The target is the starvation-inducible DNA-binding protein from Bacillaceae.

Target sequence: MSYKVSPQSIGFNPAEAERAARAMNQYLANLQVLFIKFHNVHWNVIGMSFFDIHEKTQGLYEHVAVEIDLIAERIKMIGFYPVGSLKEALKLATIKELPSNVDLNGPTVASIVVKDLRKLIAQLREISQNVDSTYTGGFIEDALSYYEKQHWLFSAYLTKE

Starting antibody Fv, with VH and VL each numbered sequentially: VH: EVKLEESGGGLVQPGGSMKLSCATSGFKFGKLIMDWVRQSPEKGLEWVAEIDSESFLYATYYAESVKGRFTISRDDSKRRVYLQMNTLRAEDTGIYYCTGSDVYYPRFQYWGQGTLVTVSA VL: DVVMTQTPLSLPVSLGNQASISCRSSQSLVRSNGDNILHWYLQKPGQSPKLLIYKASNRASGVPDRFSGSGSGTDFTLKISRVEAEDLGVYFCSQTKQIPRTFGSGTKLEIK

The predicted pose of the binder on its target:
């Protein structure tokens, strides 16, 4: 038997709910790519910053895993299907993967993270400005706050005299 | 400078079809939200269709009066937006404007000059 | 659908005087972040509409400071502090808070 939640059943304008779901799905696809990408850099970082970068990139992918479920379930709550396959995620995502056979020093990993966080922050701001938070459940704004903090932390690591 | 130019309007019989085109320049095309808006003496300005930016996976939306008959589309490589109009009715007569907006601005930030569509037996 | 009602439909004014145009929506246009998703456009004779005010009170680039927008929720006002000849035309309000996007019927500004 199929089960279907409609946006009207919880008082939402169906077209605005669809817009919200589509924006969240591209964001979800980026998170799914980053989950793998942050594991890659977590494993392959080398050099004097190894322990710090290894620990901090674990924090990133653990948070990304929590958000993947939160965003996917919000898409379900408003009546739509979340991206649920690697093929779909790669098709929709705008964040690029890394090769899996390259060692990276700490500053290189941090530079990659800062660039990806800037892409996420820009995407999240665009969604927040174009979609009422009543449709996204406030998850977009919460994510924005988290990644702005992480951007500060990794940028501070990269700062040189 | 952002510029929008519509083309493809003209006279058509009821039940006929017509395809409007909008050439765009002066901005990053994939970042714009694009709409068609029509104007007639009887109904004034009336929103017709919208195609979202890449961030919204290019989703499309239609006014109830045109659903199932009109299709909005875009071709990023040609920097064009299209409106395919099928099963045209007399009430579809009007000036059709192509509009665009940066995602941080409201809809209908930039307007073309308009192209006249007349549906008459 | 959100119905937009403009008053007056025609507004004769002497040059240099103030003009005031009202726009009322059938539903609140306030988003959760406090923004009012209501915009004002001017269509000069023989031209397409052009954006004047976005989100109720923000002037678009190049719009003189004699134009101001105010209001919140369902009631909005466009004011022109000192009307000039180039301000002639039809003023439209529009909501884009939700699909379908809708427009007011227009207010024709005329010189006495």
């Amino acid at each position: 038997m199929s089960y279907k939640v409609s946006p009207q059943s919880i008082g939402f304008n169906p077209a605005e709910a669809e817009r919200a779901a589509r924006a969240m799905n591209q964001y979800l696809a980026n998170l799914q790519v980053l989950f793998i990408k942050f594991h890659n850099v977590h494993w392959n970082v080398i050099g004097m910053s190894f322990f710090d970068i290894h620990e901090k990139t674990q924090g990133l992918y653990e948070h990304v895993a929590v958000e993947i479920d939160l965003i996917a379930e919000r898409i379900k709550m408003i009546g739509f299907y979340p991206v649920g396959s690697l093929k779909e995620a790669l098709k929709l995502a705008t964040i690029k993967e890394l090769p899996s056979n390259v060692d990276l020093n700490g500053p290189t990993v941090a530079s990659i993270v800062v660039k990806d966080l800037r892409k996420l922050i820009a995407q999240l701001r665009e969604i927040s400005q174009n979609v009422d938070s009543t449709y996204t459940g406030g998850f977009i704004e919460d994510a924005l706050s988290y990644y702005e903090k992480q951007h500060w932390l990794f940028s501070a690591y990269l700062t040189k005299e | 400078e952002v510029k929008l130019e519509e083309s493809g309007g003209g006279l058509v019989q009821p039940g006929g079809s017509m395809k409007l085109s909008c050439a765009t320049s002066g901005f990053k095309f994939g970042k714009l939200i694009m709409d068609w808006v029509r104007q007639s003496p009887e109904k004034g300005l009336e929103w017709v269709a919208e195609i979202d930016s890449e961030s919204f996976l290019y989703a499309t939306y239609y006014a109830e009066s045109v659903k199932g008959r009109f299709t909005i589309s875009r071709d990023d490589s040609k920097r064009r937006v299209y409106l395919q109009m099928n099963t045209l009715r007399a009430e579809d007569t009007g000036i059709y404007y192509c509009t665009g907006s940066d995602v941080y601005y409201p809809r209908f930030q930039y307007w073309g000059q308009g192209t006249l569509v007349t549906v008459s037996a | 659908d959100v119905v937009m009602t403009q008053t007056p439909l025609s507004l004769p004014v002497s040059l240099g005087n103030q003009a005031s145009i009202s726009c009322r929506s059938s539903q609140s246009l306030v988003r959760s972040n406090g923004d009012n998703i209501l915009h004002w456009y001017l269509q000069k004779p023989g031209q397409s509409p052009k954006l004047l005010i976005y989100k109720a009170s923000n002037r678009a680039s190049g719009v003189p400071d004699r134009f101001s927008g105010s209001g919140s929720g369902t009631d909005f006002t466009l004011k022109i502090s000192r009307v000039e000849a180039e301000d002639l035309g039809v003023y439209f309000c529009s909501q884009t808070k939700q699909i379908p996007r809708t427009f007011g019927s227009g207010t024709k500004l005329e010189i006495k």

All structures and effects on binding described here are computed, and none has been checked by experiment.

The first mutant is VH D52R + VH F56L + VL S32D. In the parent sequence, VH Asp52 forms a salt bridge with target Arg19, VH Phe56 lies against target Arg19, Ala23, Asn130 and Val131, and VL Ser32 hydrogen-bonds to target Asp132. The predicted loss is large, and no reliable pose emerges. Repulsion is a plausible cause, since both new charges would face like charges.

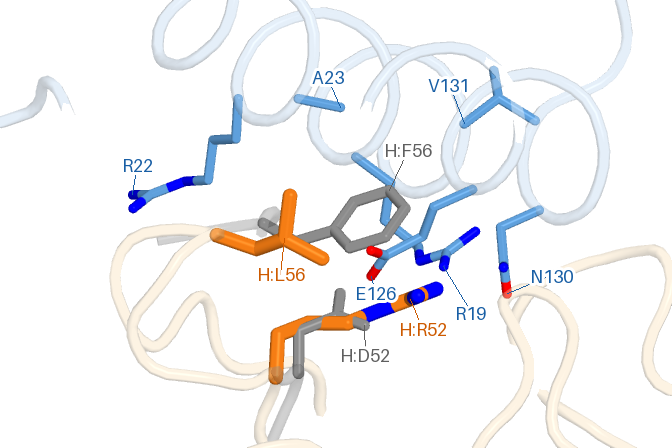
VH F56L and VH D52R are overlaid on the parent pose near target Arg19, Ala23 and Asn130, with old side chains gray, new ones orange and target residues blue. In every panel, a dashed line is a polar contact in that particular model; the text goes by what most predictions agree on, which may be fewer bonds.

VH E54Q + VH F56L + VL S32P alters the same phenylalanine and serine, along with VH Glu54, whose backbone hydrogen-bonds to target Gln26. This mutant ranks far worse and cannot be placed with confidence. Leucine may fill the ring's space poorly, and proline may distort CDR-L1.

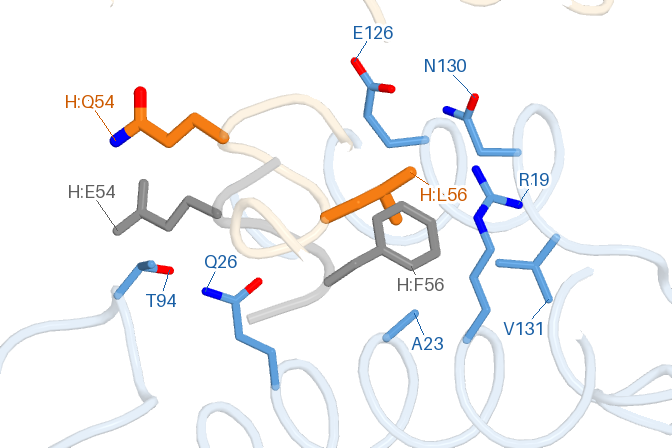
VH F56L and VH E54Q are shown with target Arg19, Ala23, Gln26 and Thr94.

In VH E54S + VH A59L + VH V103A, the glutamate changes together with VH Ala59, which touches target Arg22, and VH Val103, which rests on target Glu126 and bonds through its backbone to Asn130. Affinity is expected to fall sharply. VH Leu59 spreads over target Glu18, Arg19 and Arg22, but the new serine and alanine make little contact, and VH Leu57 loses target Arg22 and Leu92. The added bulk may displace CDR-H2.

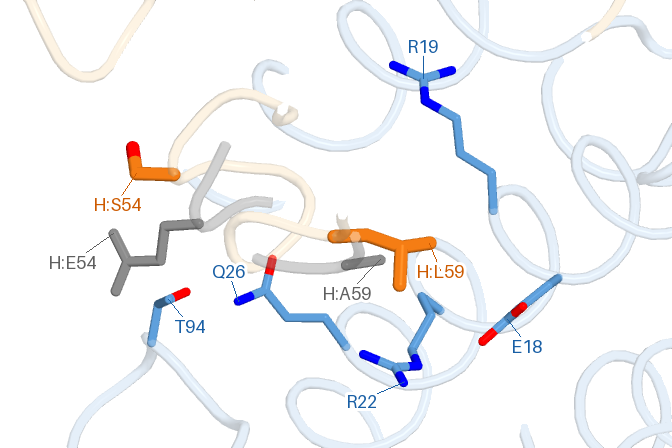
VH A59L and VH E54S appear beside target Glu18, Arg19, Arg22 and Gln26.

VH L57I + VH Y104R replaces a leucine lying against target Arg22, Gln26 and Leu92 and a tyrosine touching target Gln129. The mutant ranks worse. Isoleucine keeps the leucine's partners, whereas arginine only grazes target Asn130, so the lost Gln129 contact is the likelier cause.

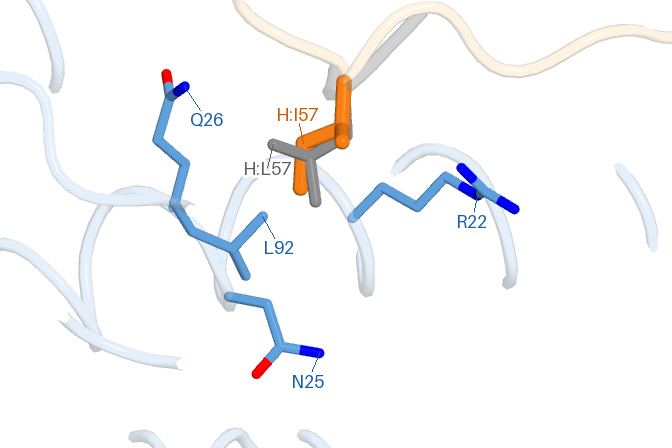
VH L57I is shown among target Arg22, Asn25, Gln26 and Leu92.

Next comes VH S53N + VH E54Q + VL R31W. VH Ser53 scarcely reaches target Glu126, VH Glu54 has its backbone bond to target Gln26, and VL Arg31 bonds to the backbone of target Gln129 and Asn130 while touching Asn130 and Asp132. The result is a predicted gain, and this mutant becomes the parent sequence. VH Asn53 hydrogen-bonds to target Glu126, which VH Phe56 now also touches, and VH Gln54 meets target Thr94. VL Trp31 covers target Gln129 through Asp132, where a helix runs into a loop. The broad indole and asparagine's longer reach may both help, although their effects are not separated.

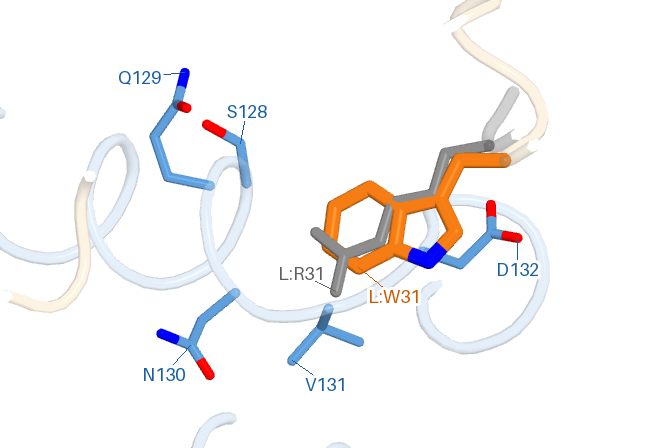
VL R31W is shown with target Ser128 through Asp132.

VH L57I + VL I99G + VL R101W pairs the earlier leucine replacement with changes in CDR-L3. VL Ile99 contacts target Ala15 and Arg19 and bonds through its backbone to Asn13 and Glu16, while VL Arg101 forms a salt bridge with target Glu16 near the like-charged Arg19. A large predicted loss follows, with no dependable pose. Glycine probably loosens the loop, and tryptophan cannot replace the charge pair.

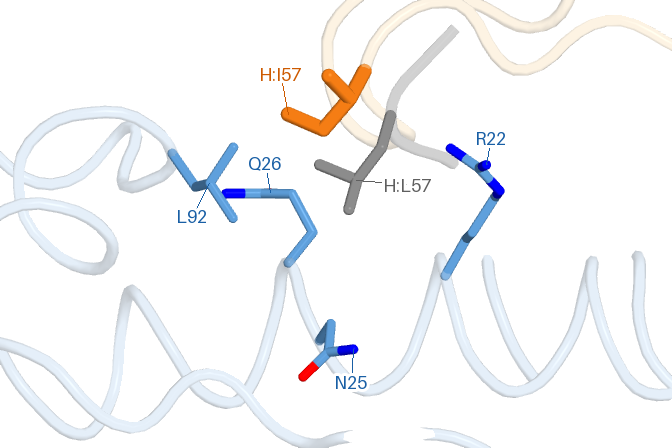
VH L57I is overlaid on the parent pose near target Arg22, Gln26 and Leu92.

VH S55T + VH Y104N changes a serine hydrogen-bonded to target Glu126 and the tyrosine on target Gln129. The pair is expected to enhance affinity, and both replacements enter the parent sequence. VH Thr55 keeps the hydrogen bond and adds packing against target Glu126, a contact that VH Phe56 gives up. VH Asn104 hydrogen-bonds to target Gln129. The extra methyl group and the compact amide may each suit this polar helix.

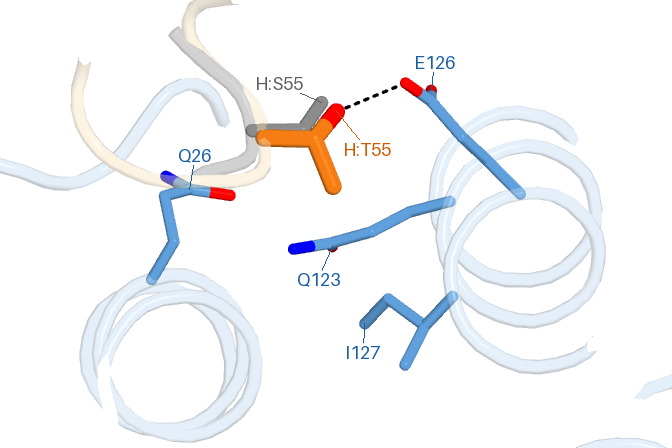
VH S55T appears with target Gln26, Gln123, Glu126 and Ile127.

VH F56Y + VH V103L + VL S32V affects the ring spanning target Arg19, Ala23, Asn130 and Val131, the valine at target Glu126 and Asn130, and a serine now hydrogen-bonded to target Asp132 and Ser133. The mutant ranks far worse, and its pose is uncertain. The larger VH side chains may crowd the interface, while valine lacks the serine's bonding hydroxyl.

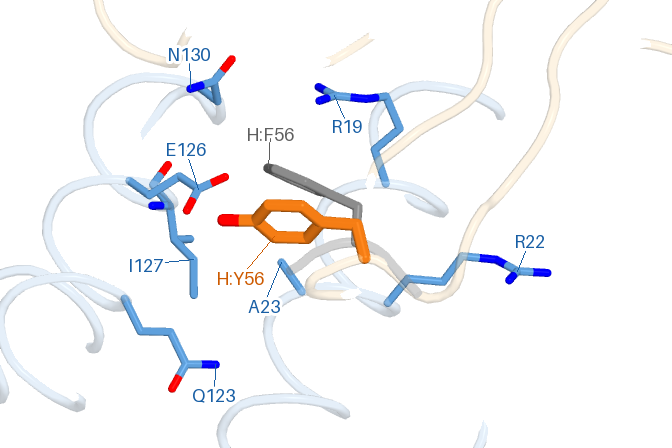
VH F56Y is overlaid on the parent pose near target Arg19, Ala23, Glu126 and Asn130.

VH L57G + VL W31N + VL I99T replaces the leucine on target Arg22, Gln26 and Leu92, the tryptophan over target Gln129 through Asp132, and the isoleucine on target Ala15 and Arg19. Predicted affinity drops steeply, and no convincing complex is obtained. Too much nonpolar surface is probably removed at once.

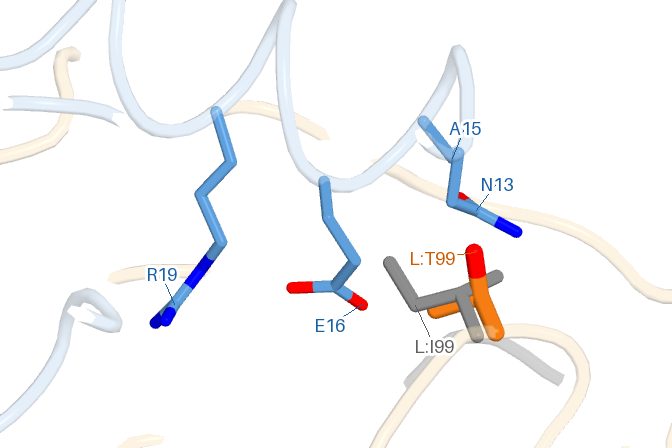
VL I99T is shown with target Asn13, Ala15, Glu16 and Arg19.

In VH T55Q + VL K97R, the outgoing threonine bonds to and rests on target Glu126, while the lysine only brushes target Glu16. The predicted loss is large. VH Gln55 touches target Gln123 and Glu126 without the hydrogen bond, VL Arg97 pairs with target Asp132, and VL Ser32 gains a bond to the backbone of target Ser133. Elsewhere, VH Glu50 loses a salt bridge to target Arg19, VH Tyr61 its contact with target Glu18, and VH Arg107 a hydrogen bond to target Asn130. These losses apparently outweigh the new interactions.

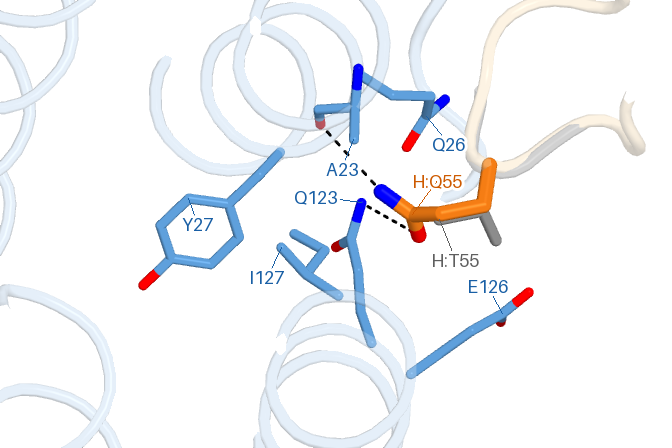
VH T55Q appears near target Gln26, Gln123, Glu126 and Ile127.

VH F56Y + VH L57F + VL S32Q alters the hydrophobic pair along the target helix from Arg19 to Gln26, and the serine at target Asp132 and Ser133. It ranks far worse. VH Phe57 keeps the leucine's partners, and VL Gln32 reaches target Thr134. VH Tyr56 gains a backbone bond to target Arg22 but leaves Asn130 and Val131, and VH Tyr61 leaves target Glu18. The added hydroxyl may keep the ring from bridging the two target segments.

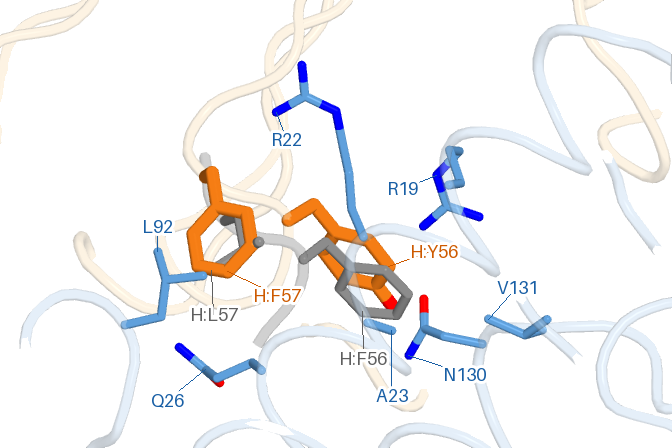
VH F56Y and VH L57F are shown with target Arg19, Arg22, Leu92 and Asn130.

VH A59W + VL R101G replaces the alanine on target Arg22 and the arginine paired with target Glu16. It is expected to reduce affinity greatly. The tryptophan keeps target Arg22 and hydrogen-bonds to Glu18, but glycine makes no lasting contact, VH Tyr61 loses target Glu18, and VL Trp31 loses target Gln129. The missing salt bridge and the added bulk could both contribute.

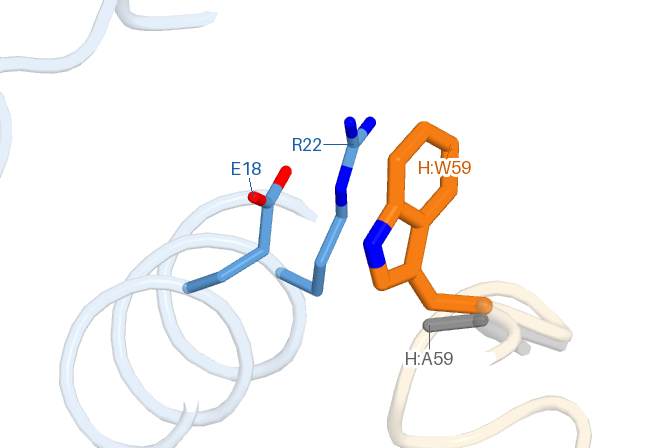
VH A59W is shown beside target Glu18 and Arg22.

In VH E50Y + VH L57T + VL R101W, the original glutamate and arginine pair with target Arg19 and Glu16, respectively, and the leucine touches target Arg22, Gln26 and Leu92. The outcome is a large predicted loss. VH Tyr50 hydrogen-bonds to target Arg19, VH Thr57 bonds to target Arg22 but loses Leu92, and VL Trp101 hardly meets target Glu16. VH Tyr61 also leaves target Ala15 and Glu18. Neutral hydrogen bonds seem a poor exchange for charge pairs and hydrophobic packing.

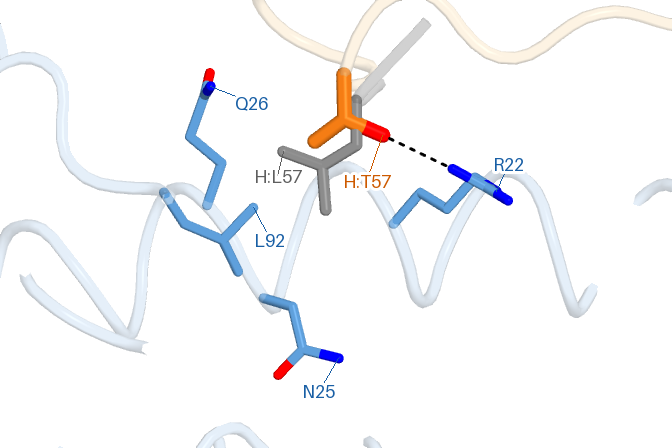
VH L57T appears among target Arg22, Asn25, Gln26 and Leu92.

VH T55S + VL I99T changes the threonine on target Glu126 and the isoleucine on target Ala15 and Arg19. This mutant ranks worse. VH Ser55 keeps only the hydrogen bond. VL Thr99 adds hydrogen bonds to target Glu16 and Arg19 but gives up the packing on Arg19 and the backbone bond to Asn13. Reduced nonpolar contact at either position may be responsible.

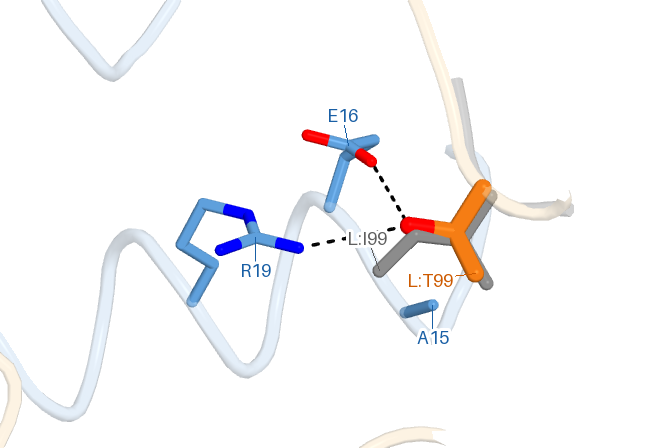
VL I99T is shown with target Ala15, Glu16 and Arg19.

VH N53T + VH V103S replaces the asparagine bonded to target Glu126 and the valine at target Glu126 and Asn130. The ranking is essentially unchanged, and the parent sequence is retained. VH Thr53 still hydrogen-bonds to target Glu126, and VH Ser103 still lies against it, although the backbone bond to Asn130 disappears. Preserving the Glu126 contacts may be enough.

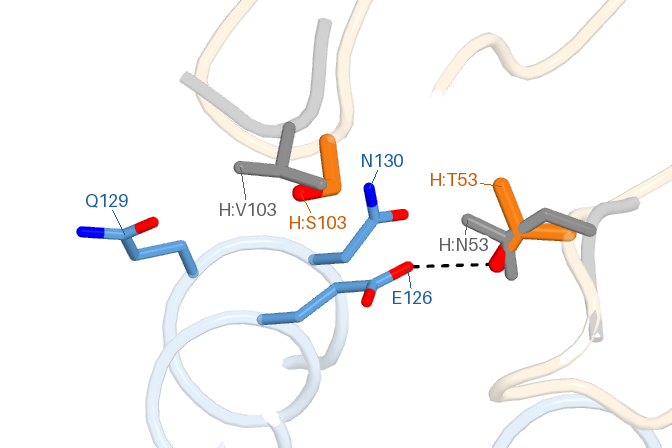
VH V103S and VH N53T appear with target Glu126, Gln129 and Asn130.

The best design overall carries VH S53N + VH E54Q + VH S55T + VH Y104N + VL R31W. It ranks far better than the starting Fv, and its interface is predicted with confidence.

Final sequence: VH: EVKLEESGGGLVQPGGSMKLSCATSGFKFGKLIMDWVRQSPEKGLEWVAEIDNQTFLYATYYAESVKGRFTISRDDSKRRVYLQMNTLRAEDTGIYYCTGSDVNYPRFQYWGQGTLVTVSA VL: DVVMTQTPLSLPVSLGNQASISCRSSQSLVWSNGDNILHWYLQKPGQSPKLLIYKASNRASGVPDRFSGSGSGTDFTLKISRVEAEDLGVYFCSQTKQIPRTFGSGTKLEIK

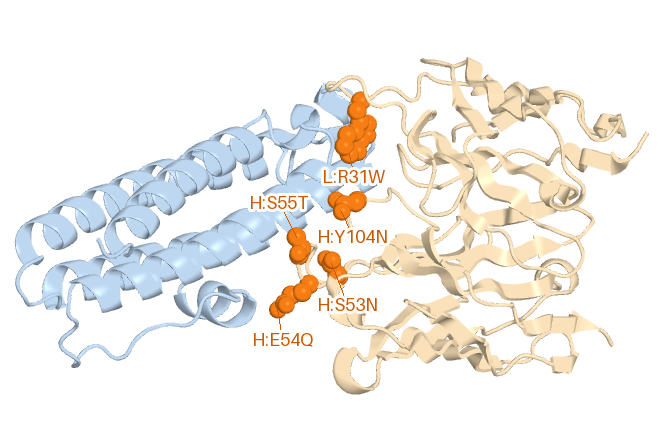
The whole final complex is shown with the target pale blue, the binder pale orange and the side chains that differ from the start as orange spheres.

The predictions favor a binder that matches the charges of one target helix, with VH Glu50 and Asp52 facing target Arg19 and VL Arg101 facing target Glu16. They also favor closely fitted hydrophobic side chains: VH Phe56 bridging the two target segments, VH Leu57 reaching target Leu92, and VH Tyr61 and VL Ile99 over target Ala15 and Arg19. Along target Glu126 through Ser133, the preference is for compact hydrogen-bonding residues at VH 53, 55 and 104 and VL 32, with a broad aromatic ring at VL 31. Threonine at VH 53 and serine at VH 103 are tolerated together.

Because every mutant combines replacements, these preferences remain inferences. The models argue against breaking the salt bridges, substituting VH Phe56, enlarging VH Ala59, or trading hydrophobic packing for glycine or small polar groups, even when new hydrogen bonds appear.